A lone tyrosine stood at the start of a glycine-rich loop in the target, a response regulator of citrate/malate metabolism from Actinomycetes (possibly just one domain of it). Positively charged arginines lay in that loop and in the nearby strands and helix.

Target sequence: MQTAELVRDALHSADDDLSATECAASTGLSRVSARRYLEHFAESGTAEVRLKYGTAGRPERRYHWIGT

The binder was a nanobody, numbered sequentially along its chain: QVQLVESGGGLVQAGDSLRLSCAASGRTSGILAVAWFRQAPGKEREFVAAIQWSGGRTYYADSVRGRFTISKDNAKNTVNLRMNSLKSEDTAIYYCAAILPDDDDDDNDNGLYLYWGQGTQVTVSS

In silico complex, binder last:
Amino acid sequence: MQTAELVRDALHSADDDLSATECAASTGLSRVSARRYLEHFAESGTAEVRLKYGTAGRPERRYHWIGT
Amino acid sequence: QVQLVESGGGLVQAGDSLRLSCAASGRTSGILAVAWFRQAPGKEREFVAAIQWSGGRTYYADSVRGRFTISKDNAKNTVNLRMNSLKSEDTAIYYCAAILPDDDDDDNDNGLYLYWGQGTQVTVSS
């Protein structure tokens, strides 16, 4: 199974979105590797980068599945 | 290299409406979102509202949901915050921030650059 397919499946199965840390935990990849695949999907338009806002501080970068 | 200019702040009475604008210039490609934050004297800065640059998805803090509306004018690279039913608790300096990816930060999920405007004062008197 190609690594890109693992990441795509994790992203597709997410309830709404997931972070690179969550994707890494789900796929067994390093966070850096998971982020690279997630960014590839975002650049190709099959995912979008979303931000999770807390009460204060910097938002968290997350990824949401759009599809083809 | 993103520059932000806020406008529209002022002194109003409780129950009034006010519209803030945030004009973005410079290298605006790559913006993920524009957000409004506010800071009252002696308090920590808090999130108010945000709009995703692509797709226009909006987010609101619970304290402003239903009263504030964030929108984007794509032709002018301007983000607006319409504030209705203002309360004294809304008194603060309001800052807009452009949020961009920081692709060189591989260590956590907060790899973002925030570019801040100078702020605009909103004062709500009773």

All structures and effects were computed rather than measured, with each outcome resting on a model's assessment of the interface. Every edit was made to the binder. The starting nanobody, which could not be placed reliably on the target, was the first running best.

The first design combined I99->F and D103->S in CDR3, and its estimated affinity was lower than that of the running best. It added an aromatic ring and removed a negative charge, but the binding mode remained too uncertain for contacts to explain the result.

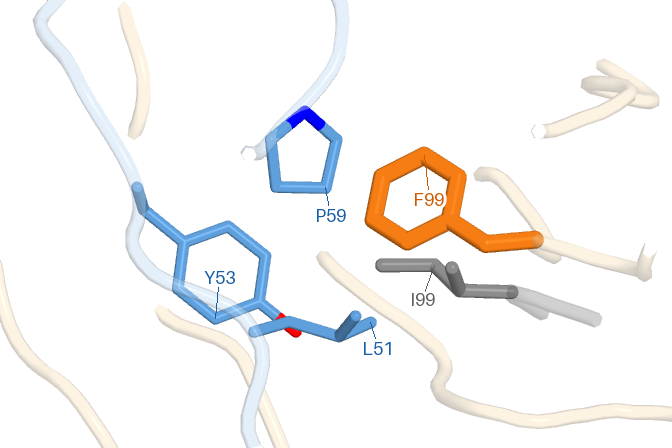
I99->F with target L51, Y53 and P59, showing the old side chain in gray, the new one in orange and target residues in blue. The close-ups each come from a single predicted structure, whose polar contacts are dashed; the text follows the consensus of the predictions, so the two can differ.

The next design introduced A33->R in CDR1 and N108->D in CDR3, and predicted affinity fell. Two neutral side chains became charged, with no dependable placement to show whether either charge was responsible.

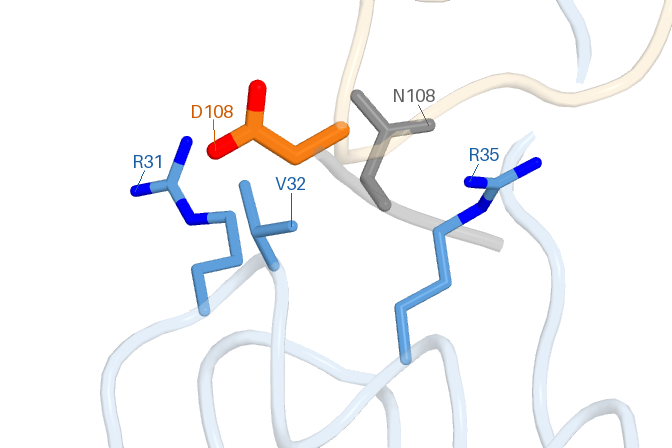
N108->D with target R31, V32 and R35, the old binder overlaid on the new pose.

When Y59->Q in CDR2 and L114->R in CDR3 were modeled, the complex was destabilized. Both edits gave up hydrophobic surface, although the position of that surface on the target was unresolved.

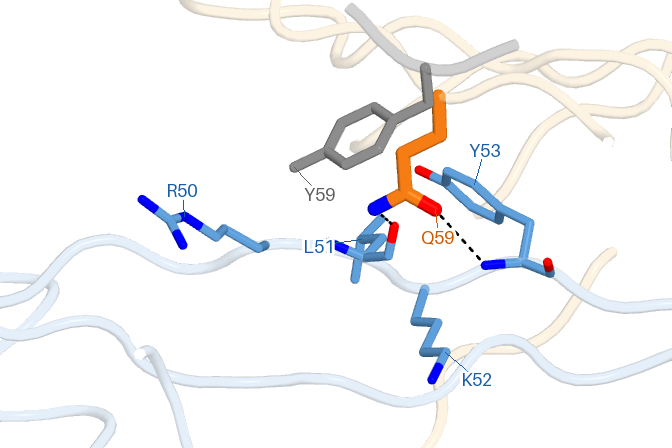
Y59->Q with target R50, L51, K52 and Y53.

With L32->M in CDR1 and Y59->W in CDR2, estimated affinity was close to that of the running best. The side chains stayed hydrophobic and aromatic, respectively, and the docking stayed uncertain. Neither edit was kept.

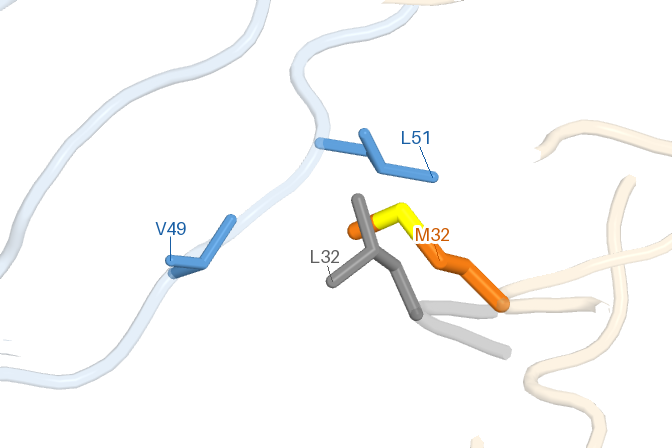
L32->M with target V49 and L51.

The CDR3 edits I99->N, D102->E and L114->I lowered predicted affinity. Asparagine made a hydrophobic position polar, while the other edits were conservative, but no trustworthy contacts distinguished their effects.

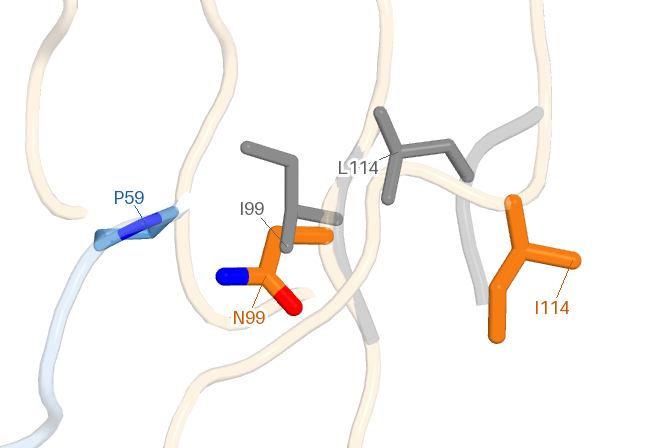
I99->N and L114->I with target P59, the old binder overlaid on the new pose.

Modeling I99->T, N108->D and D109->E, all in CDR3, gave a less stable complex. The loop became more polar and more acidic without settling on the target.

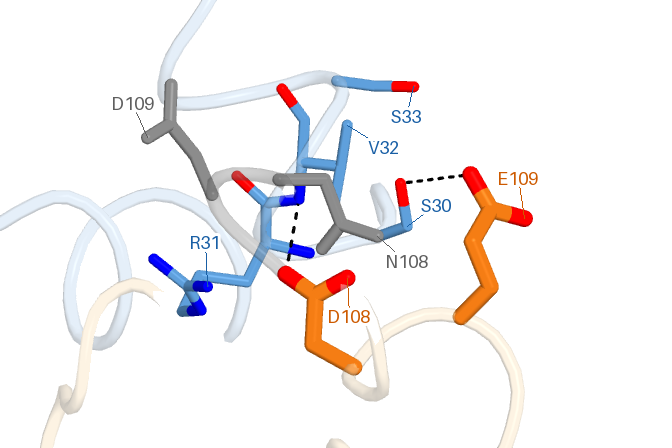
D109->E and N108->D with target S30, R31, V32 and S33, the old binder overlaid on the new pose.

The design with Y59->H in CDR2 and D103->G and D109->N in CDR3 had about the same estimated affinity as the running best, and was set aside. It shed two negative charges, but with no defined interface this said little about their value.

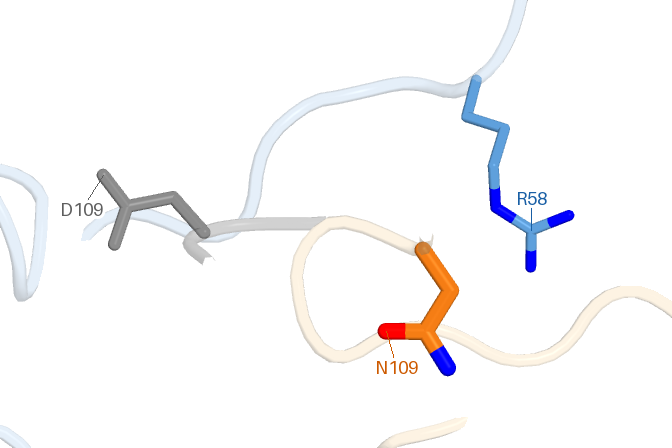
D109->N with target R58, the old binder overlaid on the new pose.

With Q52->M in CDR2 and N110->D in CDR3, predicted affinity dropped. One amide became hydrophobic and the other acidic, and the placement was again too doubtful to supply a reason.

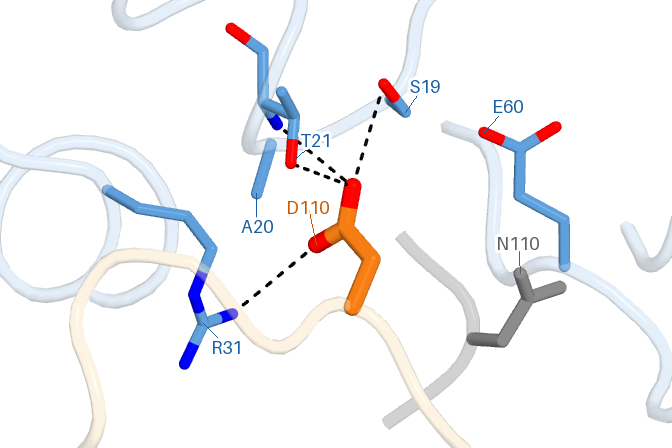
N110->D with target S19, A20, T21, R31 and E60.

When I99->T and D109->E were modeled without N108->D, the complex was again destabilized, and no clear binding mode emerged. Every design so far that replaced I99 had fared worse, though each carried other edits. The starting sequence remained the running best.

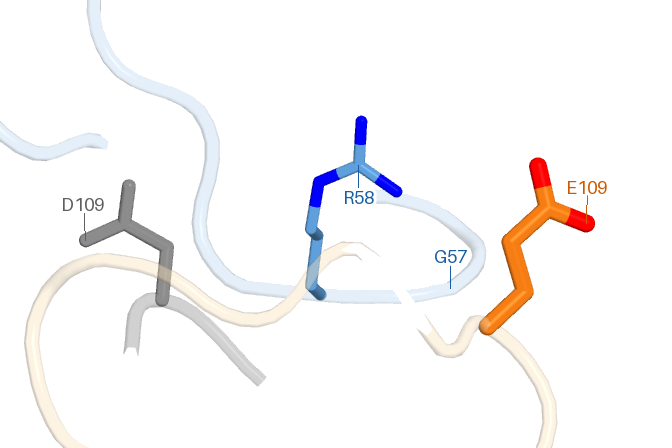
D109->E with target G57 and R58, the old binder overlaid on the new pose.

The design with L112->I and L114->M in CDR3 had a higher estimated affinity than the running best. A well-defined complex now appeared. Binder I112 lay against target R58, P59 and R61, with a backbone hydrogen bond to R58, while binder M114 covered target R58 and P59. Both edits changed shape while preserving hydrophobic character, which may have improved the fit to the proline ring and the nonpolar stems of the arginines. Both were carried forward.

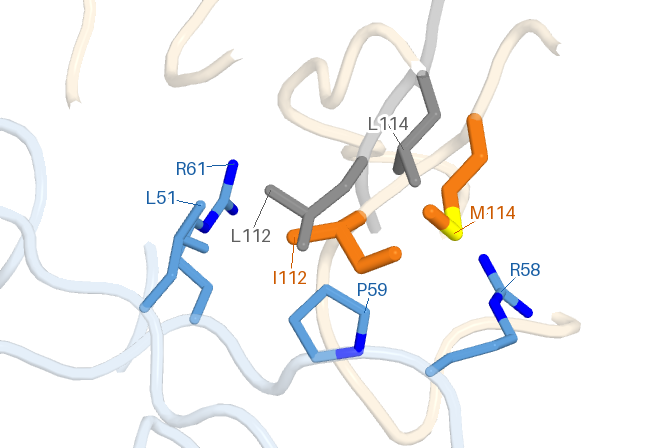
L112->I and L114->M with target L51, R58, P59 and R61.

Next came I99->V, P101->L and the reversion I112->L in CDR3, and predicted affinity fell steeply. Binder I99 had nestled against target L51, Y53 and P59, binder P101 had only grazed target R61, and binder I112 had rested on target R58, P59 and R61. After the edits, the nanobody could no longer be placed reliably.

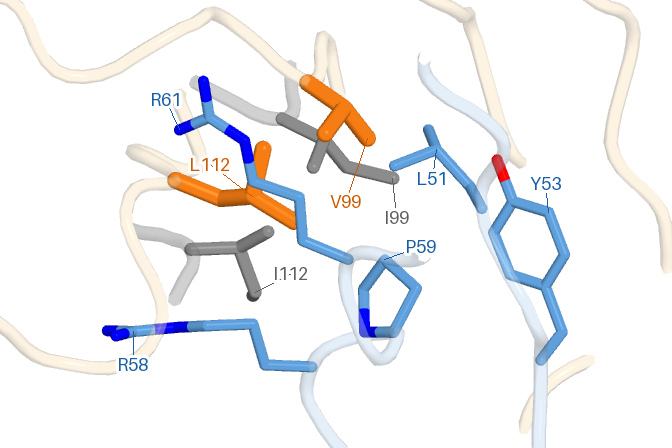
I112->L and I99->V with target L51, Y53, R58, P59 and R61.

When only P101->L and I112->L were modeled, the complex was also greatly destabilized and its arrangement uncertain, so I99->V was not needed for the loss. Proline restricts the backbone, as does isoleucine with its branch close to the main chain. Either might have helped shape CDR3, but the two were not tested apart.

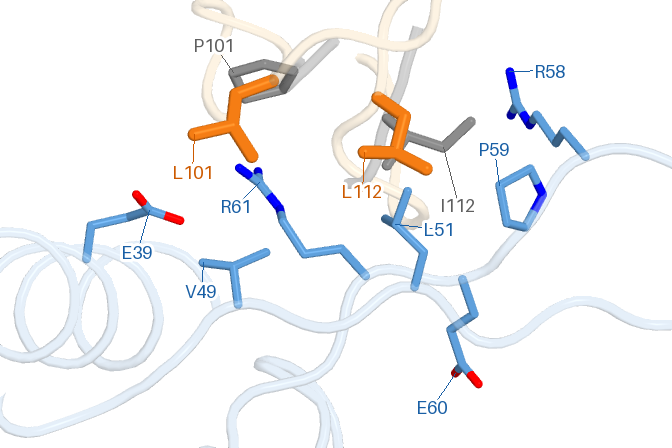
I112->L and P101->L with target L51, R58, P59, R61 and neighboring residues.

With A33->D in CDR1 and N108->D and G111->D in CDR3, estimated affinity was far higher than that of the running best. Binder A33 had merely brushed target L51 and Y53, whereas D33 sat against L51 and hydrogen-bonded to Y53. Binder N108 had skimmed target R31 and R35, and D108 made a backbone hydrogen bond to R31. Binder D111 kept the glycine's backbone hydrogen bond to target R61 and also leaned against that residue.

Elsewhere, binder Q52 switched its hydrogen bond from target V49 to E48, and binder D109 lost a salt bridge to target R31. Added negative charge plausibly suited this arginine-rich surface, but no single edit could be credited, and N108->D had also appeared in two poorer designs. All three edits were kept.

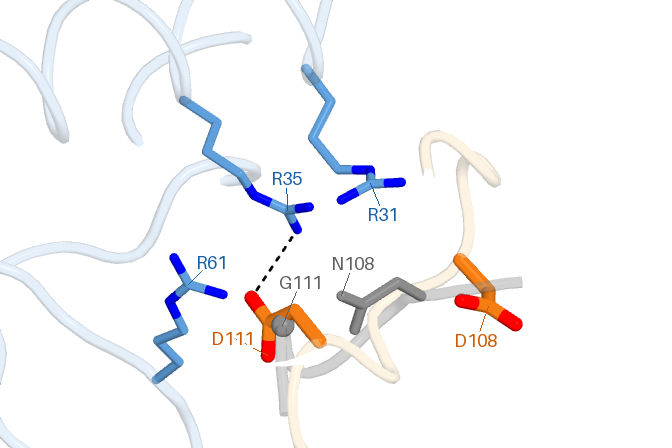
G111->D and N108->D with target R31, R35 and R61.

The binder then received N110->R and Y113->E in CDR3, and predicted affinity rose. Binder N110 had hydrogen-bonded to target R58. The longer R110 lay along target R58 and P59 and formed a backbone-to-backbone hydrogen bond with target R61, suggesting that its reach mattered more than its charge. Binder position 113 made only glancing contact with target R58 before and after.

The acidic part of CDR3 also found new partners. Binder D103 settled against target R35 and binder D105 formed a salt bridge with target R58, although binder D107 lost a backbone hydrogen bond to target R31. This design became the running best.

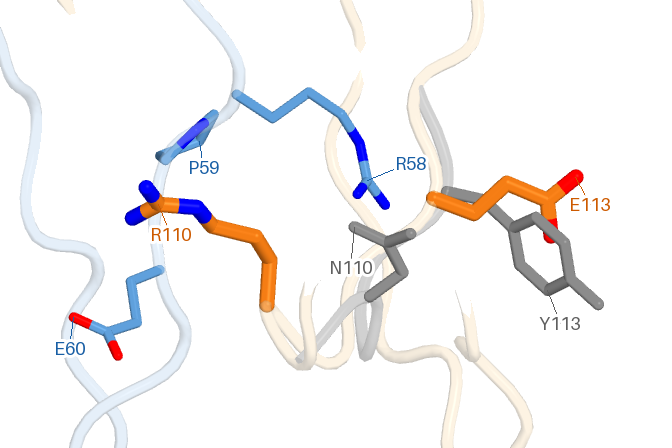
N110->R and Y113->E with target R58, P59 and E60.

When D102->W and D111->W in CDR3 were modeled, the complex was strongly destabilized. Binder position 102 stayed peripheral, trading a light touch on target R61 for one on R35. In the running best, binder D111 had formed salt bridges with target R31 and R35 and a backbone hydrogen bond to R61. W111 pressed against those arginines and target A20 but made none of these bonds, and binder D103 lost its backbone hydrogen bond and close fit to target R35. Aromatic bulk was apparently a poor substitute for charge pairing.

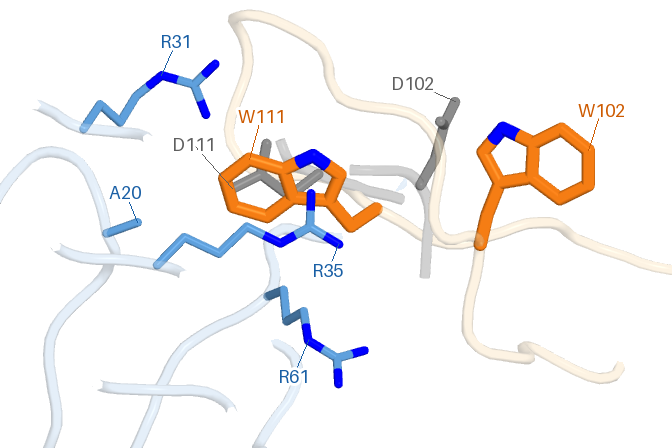
D111->W and D102->W with target A20, R31, R35 and R61.

The design with D33->N in CDR1 and D103->K in CDR3 had a lower estimated affinity than the running best. Binder N33 preserved the contact with target L51 and the hydrogen bond to Y53. Binder D103, however, had formed salt bridges with target R35 and R61, while K103 scarcely reached R35. Binder D105 moved from target R58 to R31 and R35, and binder R110 lost its backbone bond to target R61. The charge reversal was the likelier cause, though it was not isolated.

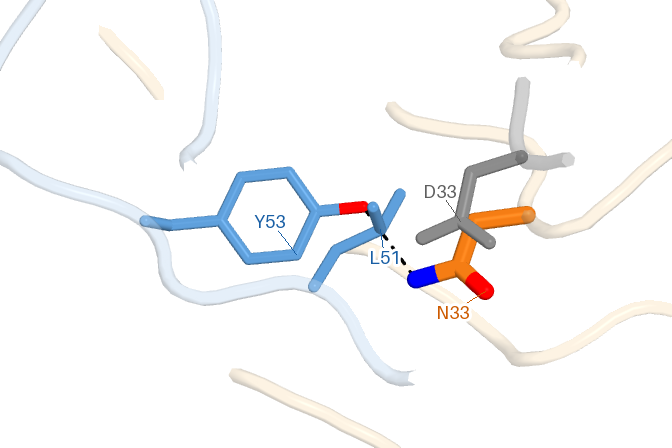
D33->N with target L51 and Y53.

The best design overall therefore carried A33->D, N108->D, N110->R, G111->D, L112->I, Y113->E and L114->M. It had a confidently modeled interface and was predicted to bind far better than the start.

Final sequence: QVQLVESGGGLVQAGDSLRLSCAASGRTSGILDVAWFRQAPGKEREFVAAIQWSGGRTYYADSVRGRFTISKDNAKNTVNLRMNSLKSEDTAIYYCAAILPDDDDDDDDRDIEMYWGQGTQVTVSS

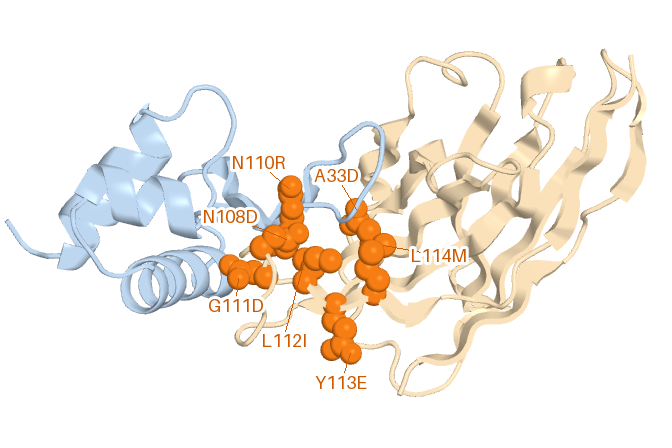
The whole final complex, with the target in pale blue, the binder in pale orange and side chains that differ from the start as orange spheres.

The predictions favored a binder that answered three features of this target. Around target L51 and Y53, they favored nonpolar and aromatic surface: binder L32 and I99 met L51, while A35, F47, A50, Y59 and I99 surrounded Y53. A small polar side chain at binder position 33 added a hydrogen bond to that tyrosine. Over target R58 and P59, they favored the close fit of binder R110, I112 and M114, with backbone hydrogen bonds to target R58 and R61. For the charges of target R31, R35, R58 and R61, they favored aspartates at binder positions 103, 105, 108, 109 and 111.

The changes to avoid, each seen only alongside other edits, were a positive charge at binder position 103, a bulky aromatic at 111, replacement of I99, and the exchange of P101 and I112 for leucine.